The starting design was a nanobody (VHH) directed at a GntR family transcriptional regulator from Streptomyces uncialis. All structures and binding outcomes described here were predicted computationally, and none were measured.

Target sequence: MSYGPDDQIERDAPDAPYEQLAEILRARIARGDWKPDRALTAETRLSGEYKLSRPTIRRAIDALVDAGLVYRVPGRGAFVTARGAGGDT

Starting nanobody sequence: QVQLVESGGGLVQAGGSLRLSCAASGRTSSIAAFGWFRQAPGKEREFVAVVEWSTGETDYAHSVKGRFTISRDNAKNTVYLQMNSLKPEDTAVYYCAVLNDENEEPLFDYWGQGTQVTVSS

Co-folded model of the target and the binder:
Amino acid sequence: MSYGPDDQIERDAPDAPYEQLAEILRARIARGDWKPDRALTAETRLSGEYKLSRPTIRRAIDALVDAGLVYRVPGRGAFVTARGAGGDT
Amino acid sequence: QVQLVESGGGLVQAGGSLRLSCAASGRTSSIAAFGWFRQAPGKEREFVAVVEWSTGETDYAHSVKGRFTISRDNAKNTVYLQMNSLKPEDTAVYYCAVLNDENEEPLFDYWGQGTQVTVSS
Repeated sequence: MSYGPDDQIERDAPDAPYEQLAEILRARIARGDWKPDRALTAETRLSGEYKLSRPTIRRAIDALVDAGLVYRVPGRGAFVTARGAGGDT
Repeated sequence: QVQLVESGGGLVQAGGSLRLSCAASGRTSSIAAFGWFRQAPGKEREFVAVVEWSTGETDYAHSVKGRFTISRDNAKNTVYLQMNSLKPEDTAVYYCAVLNDENEEPLFDYWGQGTQVTVSS
């Protein structure tokens, strides 16, 4: 189950949609779509982009938090770590 | 401009405790959150803990949950990090940072100079 940064969700795949999105977002982070310590795309925007419910988006982001690629600031959203962005810059 | 001063670092044996402080001065009225971050030698800076300033809500990196506690003193514009059950892998320079809500894109834009924490085995 390899996901690239431009992949879309496949409803019939064995991985749950939130797992697929977590891997897609991991690839986008590694590609540099978001800089370290800056906000990730808002959940409402991601919901529209991937056609997934807000709880599903949140679950995908939780997986990234558990992996140390993203952290949350309560009330402010999710932010990319320097580790997630793969750079010192 | 916001200036941040960390203190409380030092050398401690594994299993010990330290308490870090971070005091903010300057234009503090727009502070939305305080965060603690750390950078070990040869590694990328990583998130440790955050407190949202108005509500006091907190969150933690998985690796420190249950051992570290972030807290605040709103009157002094000061945040603390209580670090218990310290491990050698907690050895790092610890940085305080501020999320400012005056920017259209939220980011941690003010950072302290860092305080060294060394945990010996």

Residues are numbered sequentially along each chain, without an antibody numbering scheme. The nanobody sat against the target's strand residues Tyr71, Val73 and Phe79, which were covered by its framework Phe37 and Phe47, CDR2 Val50, and CDR3 Leu99, Pro106 and Phe108. Salt bridges surrounded this patch: the binder's Glu52 and Asp101 paired with target Arg76, its Glu105 with target Arg38, and its Arg45 with target Asp37. Each design was made from, and compared with, the best one so far, called the template.

## Design 1: Val50Ala

Val50, in the binder's CDR2, rested against target Val73. With alanine in its place, predicted binding was weaker, and no reliable pose emerged. Alanine lacks valine's two branching methyl groups, so it probably left a gap in the hydrophobic contact.

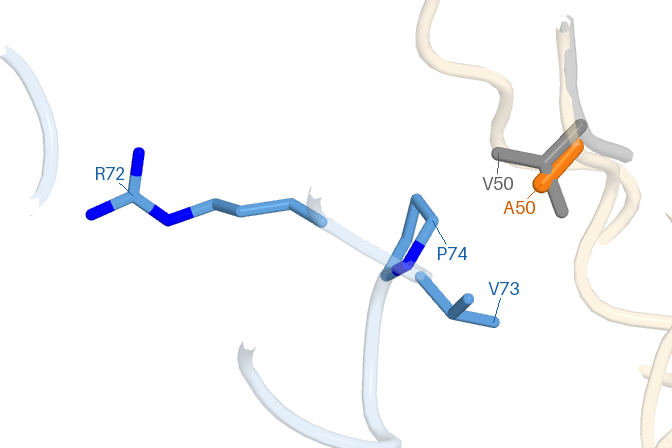
Val50Ala near target Arg72, Val73 and Pro74, with the old side chain in gray, the new one in orange and target residues in blue. These views use one predicted model apiece and draw its polar contacts as dashes; the discussion ignores those that don't recur across predictions.

## Design 2: Asp59Asn

Asp59, also in CDR2, only grazed target Arg72. Changing it to asparagine improved predicted binding, and this design became the template. Asn59 formed a hydrogen bond to the backbone of Arg72 and lay against target Pro74. The amide can donate a hydrogen bond where a carboxylate cannot, which may explain why it suited this stretch of backbone.

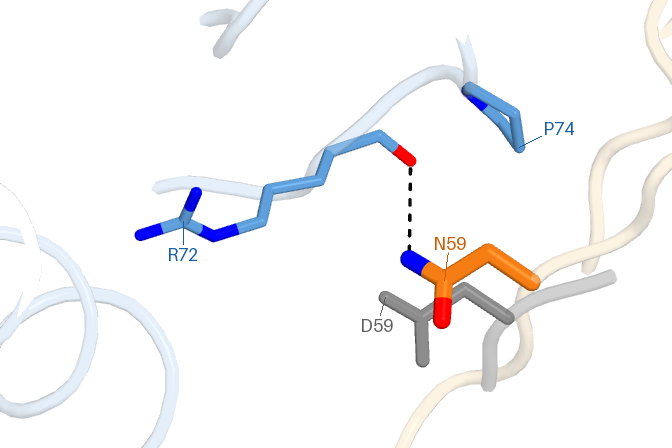
Asp59Asn with target Arg72 and Pro74.

## Design 3: Asp109Tyr

Asp109, in CDR3, had no persistent contact with the target. Its replacement by tyrosine was predicted to be neutral and was not kept. Tyr109 found no steady partner either, so the change in charge and size apparently had little to act on.

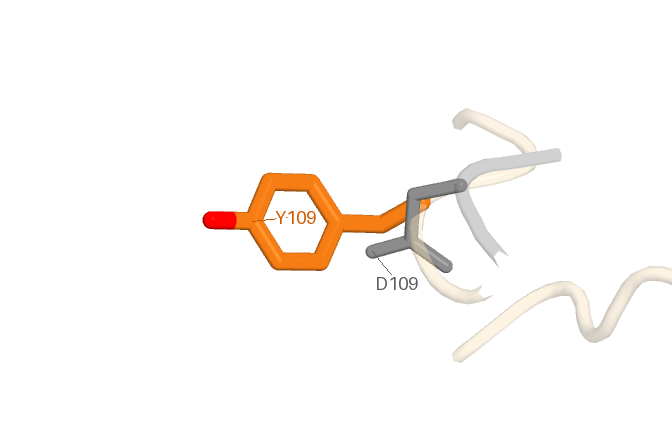
Asp109Tyr, with no target residue near enough to be drawn.

## Design 4: Phe108Tyr

In CDR3, Phe108 contacted target Asp37, Tyr71, Val73 and Phe79, and its backbone was hydrogen-bonded to that of Asp37. Tyrosine here was predicted to destabilize the complex severely. The design could not be placed on the target with confidence. Tyrosine adds only a hydroxyl, which suggests a snug, nonpolar site with no room or partner for that group.

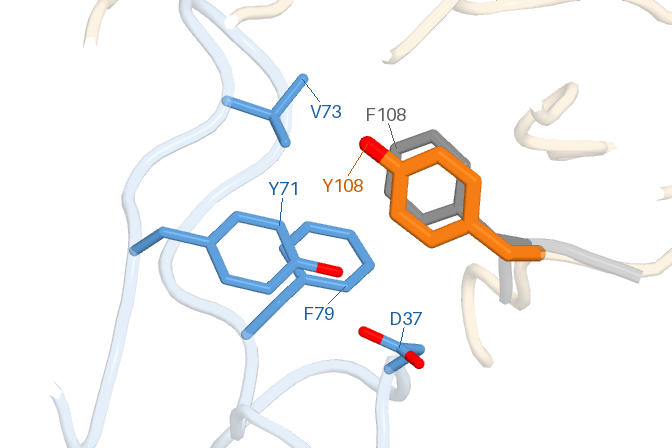
Phe108Tyr overlaid on the earlier design's pose, with target Asp37, Tyr71, Val73 and Phe79.

## Design 5: Val50Met

Methionine replaced Val50, the CDR2 residue touching target Val73. Predicted binding was much weaker, and the binding mode was uncertain. Methionine is hydrophobic but longer and more flexible than valine. Together with the alanine result, this suggested that the site depended on shape as well as hydrophobicity.

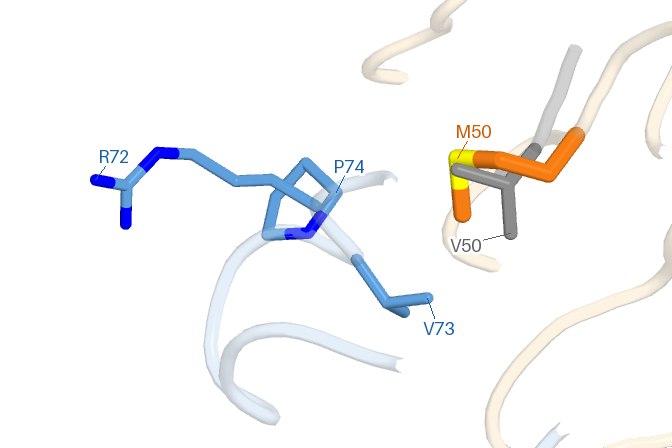
Val50Met beside target Arg72, Val73 and Pro74.

## Design 6: Leu107Trp

Leu107, in CDR3, leaned on Arg38 in a target loop. The mutation to tryptophan was predicted to be deleterious. There was no dependable pose to inspect, but the large indole ring may have crowded CDR3 against that loop.

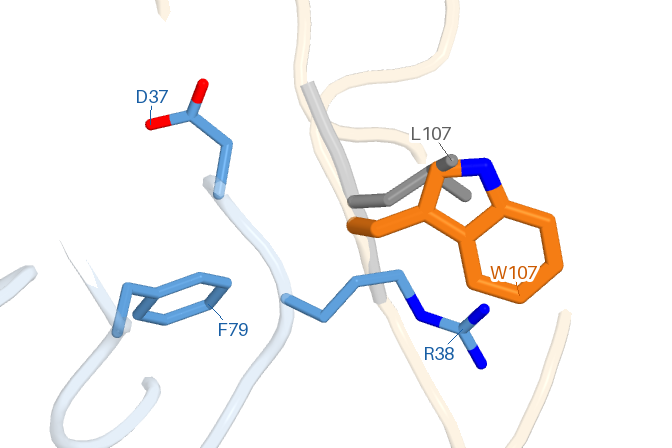
Leu107Trp near target Asp37, Arg38 and Phe79.

## Design 7: Phe108Ser

Serine replaced the binder's Phe108, whose ring lay among target Tyr71, Val73 and Phe79. Predicted binding was greatly reduced, with no well-defined complex. A small polar side chain would be expected to leave this hydrophobic surface largely unfilled.

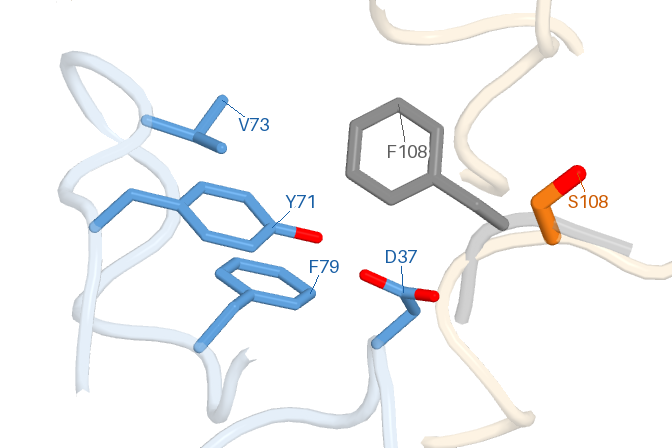
Phe108Ser superimposed on the earlier design's pose, with target Asp37, Tyr71, Val73 and Phe79.

## Design 8: Ala32Leu

Ala32, in CDR1, made only marginal contact with target Arg76. Leucine left predicted binding essentially unchanged and was not carried forward. Leu32 made fuller contact with Arg76, but the binder's Asp101 lost its salt bridge to that arginine, and its Pro106 lost contact with target Phe79. The gain and the losses may have canceled out.

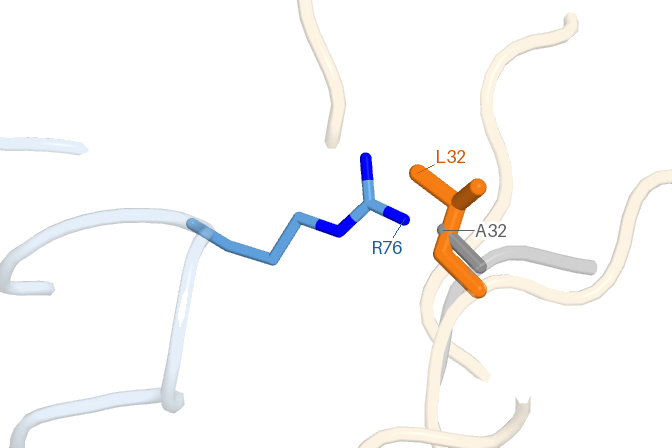
Ala32Leu next to target Arg76.

## Design 9: Val50Leu

Val50, the binder's contact with target Val73, was lengthened by one carbon to leucine. This was predicted to destabilize the complex. Leu50 reached target Tyr71 as well as Val73, but the binder's Phe108 lost both its contact with Val73 and its backbone hydrogen bond to target Asp37. Binder Pro106 also came away from target Phe79. The extra bulk seems to have displaced CDR3, and valine remained preferable to both smaller and larger residues.

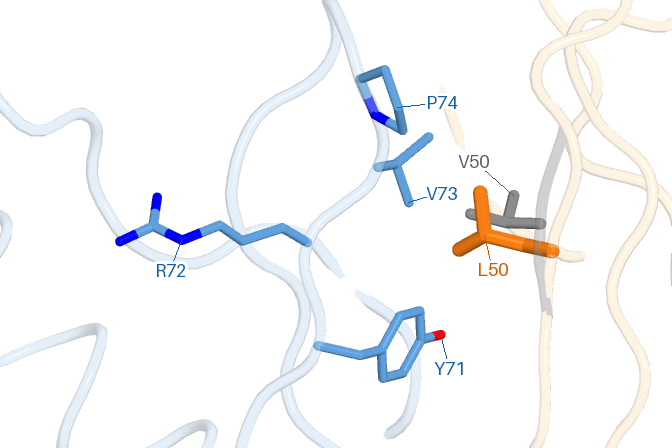
Val50Leu with target Tyr71, Arg72, Val73 and Pro74.

## Design 10: Leu99Gly

Leu99, near the start of CDR3, lay against target Arg76 and Phe79. With glycine there, predicted binding was far weaker. No trustworthy pose was obtained. Removing the side chain probably uncovered part of the hydrophobic patch and may also have loosened the base of CDR3.

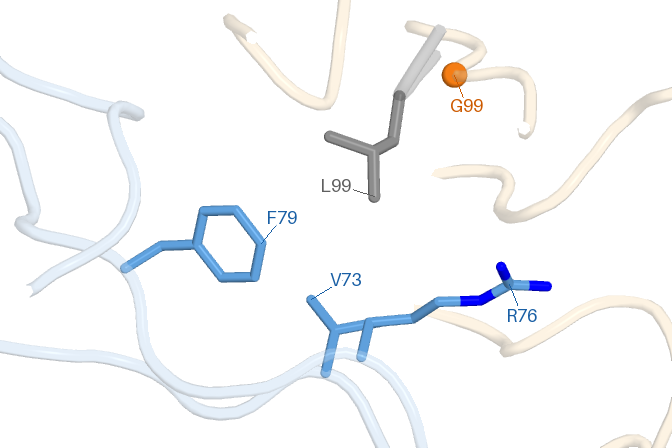
Leu99Gly near target Val73, Arg76 and Phe79.

## Design 11: Leu107Val

The binder's Leu107, in contact with target Arg38, was shortened to valine. The mutation was predicted to be neutral, and the template stayed as it was. Val107 still touched Arg38, so this modest trim apparently left the local arrangement much the same.

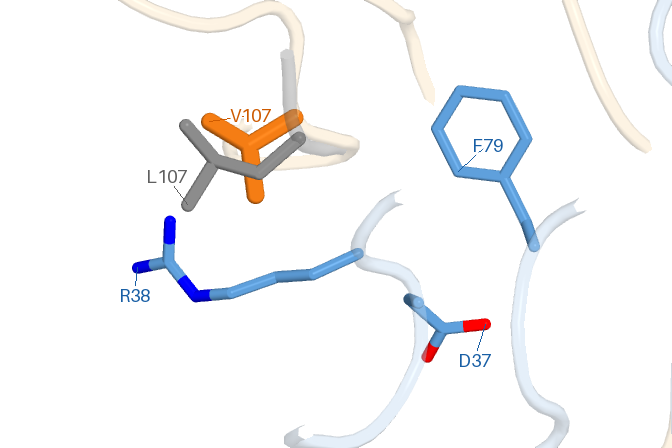
Leu107Val beside target Asp37, Arg38 and Phe79.

## Design 12: Phe108Arg

Arginine was substituted for the binder's Phe108, which touched target Asp37, Tyr71, Val73 and Phe79. The change was predicted to be strongly deleterious, and it gave no convincing pose. Although arginine could in principle pair with Asp37, placing a charge among the other, largely nonpolar side chains was probably too costly.

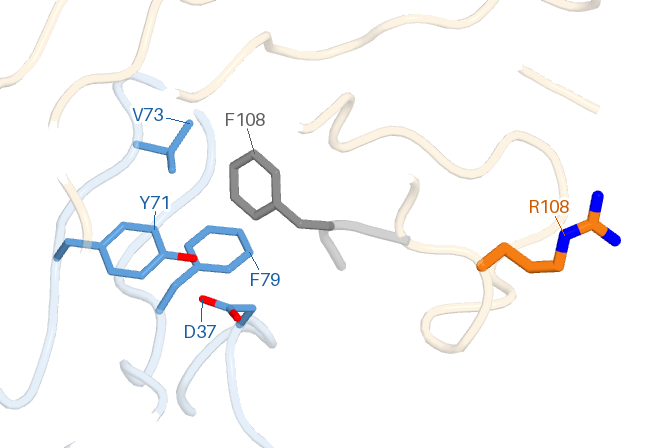
Phe108Arg laid over the earlier design's pose, with target Asp37, Tyr71, Val73 and Phe79.

## Design 13: Leu107Gly

Glycine removed the Leu107 side chain that had rested on target Arg38. Predicted binding was much stronger, and this design, which retained Asn59, became the template.

Gly107 itself only brushed target Asp37, Arg38 and Phe79, but its CDR3 neighbors engaged differently. Glu105 gained a backbone hydrogen bond to Arg38 and Asp109 gained a salt bridge with it, while Pro106 lost contact with Phe79. Glycine's small size and backbone freedom probably let CDR3 settle around the arginine. That reading fits tryptophan being worse and valine, which still occupied the space, making no difference.

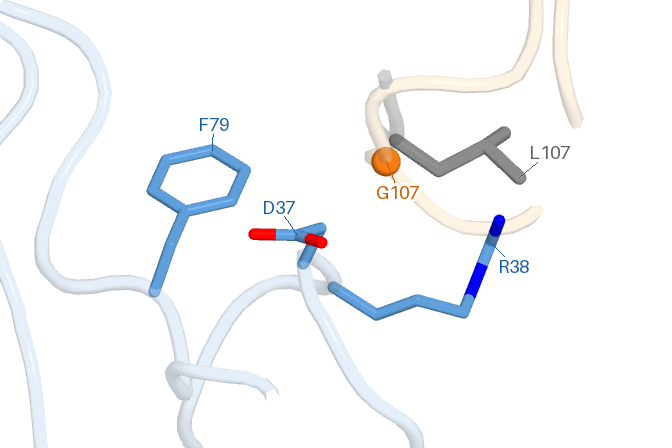
Leu107Gly with target Asp37, Arg38 and Phe79.

## Design 14: Glu57Ser

Glu57, in CDR2, lay alongside target Pro74. Predicted binding was unchanged with serine, so the template kept glutamate. Ser57 maintained the Pro74 contact, which suggests that neither the charge nor the length of glutamate mattered much here.

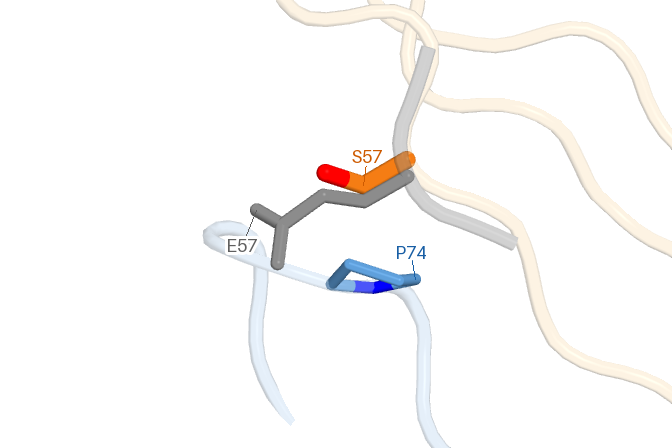
Glu57Ser next to target Pro74.

## Design 15: Phe108Pro

In the Gly107 template, Phe108 still contacted target Tyr71, Val73 and Phe79 and shared a backbone hydrogen bond with target Asp37. Proline in its place sharply reduced predicted binding.

Pro108 touched only Asp37, without the hydrogen bond. Binder Leu99 separated from target Arg76, and binder Pro106 lost its backbone hydrogen bond with target Ala39. Binder Glu105 came to rest against target Arg38 but lost its backbone hydrogen bond there. Proline has neither an aromatic ring nor a backbone NH, so it probably both emptied the hydrophobic site and distorted CDR3.

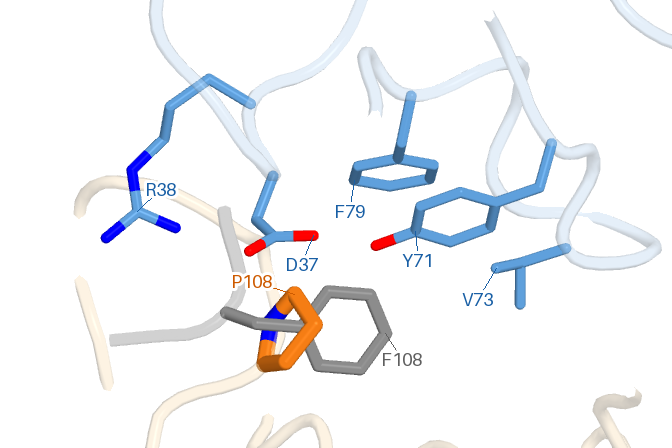
Phe108Pro with target Asp37, Arg38, Tyr71, Val73 and Phe79.

## Design 16: Asp109Tyr

This mutation was repeated on the Gly107 template, where the binder's Asp109 formed a salt bridge with target Arg38. This time it was predicted to be beneficial, and it was kept.

Tyr109 lay against Arg38 in place of the salt bridge. Binder Glu105 also moved into closer contact with Arg38, while losing its backbone hydrogen bond to it. An aromatic ring can make cation–π and nonpolar contacts with arginine, which may have outweighed an exposed ion pair. The contrast with design 3 suggests that Gly107 had brought position 109 within reach of the target.

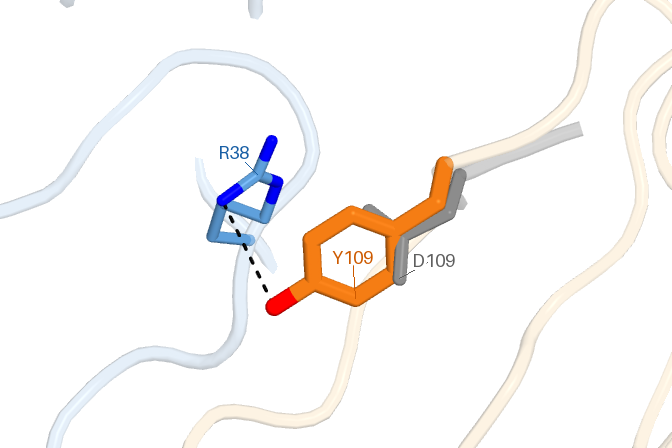
Asp109Tyr beside target Arg38.

## The resulting design

The best design overall was design 16, carrying Asp59Asn + Leu107Gly + Asp109Tyr. Its predicted binding was far stronger than that of the starting nanobody, and its interface was modelled with confidence.

Final nanobody sequence: QVQLVESGGGLVQAGGSLRLSCAASGRTSSIAAFGWFRQAPGKEREFVAVVEWSTGETNYAHSVKGRFTISRDNAKNTVYLQMNSLKPEDTAVYYCAVLNDENEEPGFYYWGQGTQVTVSS

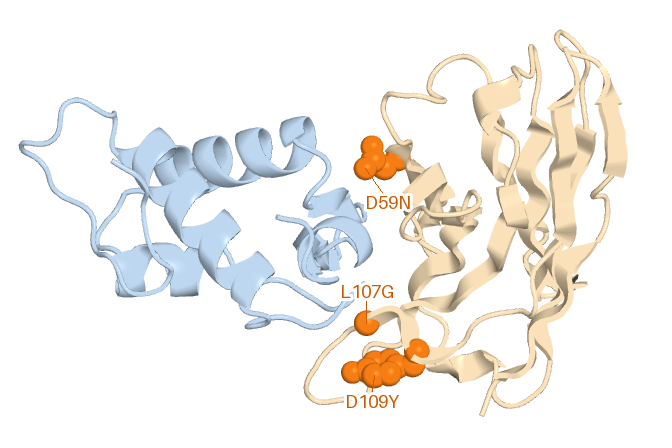
The final complex, with the target in pale blue, the binder in pale orange and the side chains that differ from the start as orange spheres.

## What the target wants from a binder

The predictions favored a closely fitted hydrophobic cover over target Tyr71, Val73 and Phe79. On the binder, this meant phenylalanine at 108, valine at 50 and a side chain such as leucine at 99. They disfavored an added hydroxyl, a small polar residue, a positive charge or proline at 108, smaller or longer side chains at 50, and glycine at 99.

At the target's Asp37–Ala39 loop, the predictions favored a close approach by CDR3, with backbone hydrogen bonds from binder Pro106 and Phe108. Glycine suited position 107, where added bulk was best avoided, and tyrosine at 109 helped only with that glycine present. At 59, a neutral amide able to bond to the backbone of target Arg72 was preferred over aspartate.

The substitutions tried at binder positions 32 and 57 made little predicted difference. The salt bridges from binder Glu52 and Asp101 to target Arg76, Glu105 to Arg38, and Arg45 to Asp37 persisted in the best design, but those residues were never mutated, so their individual contributions remained untested.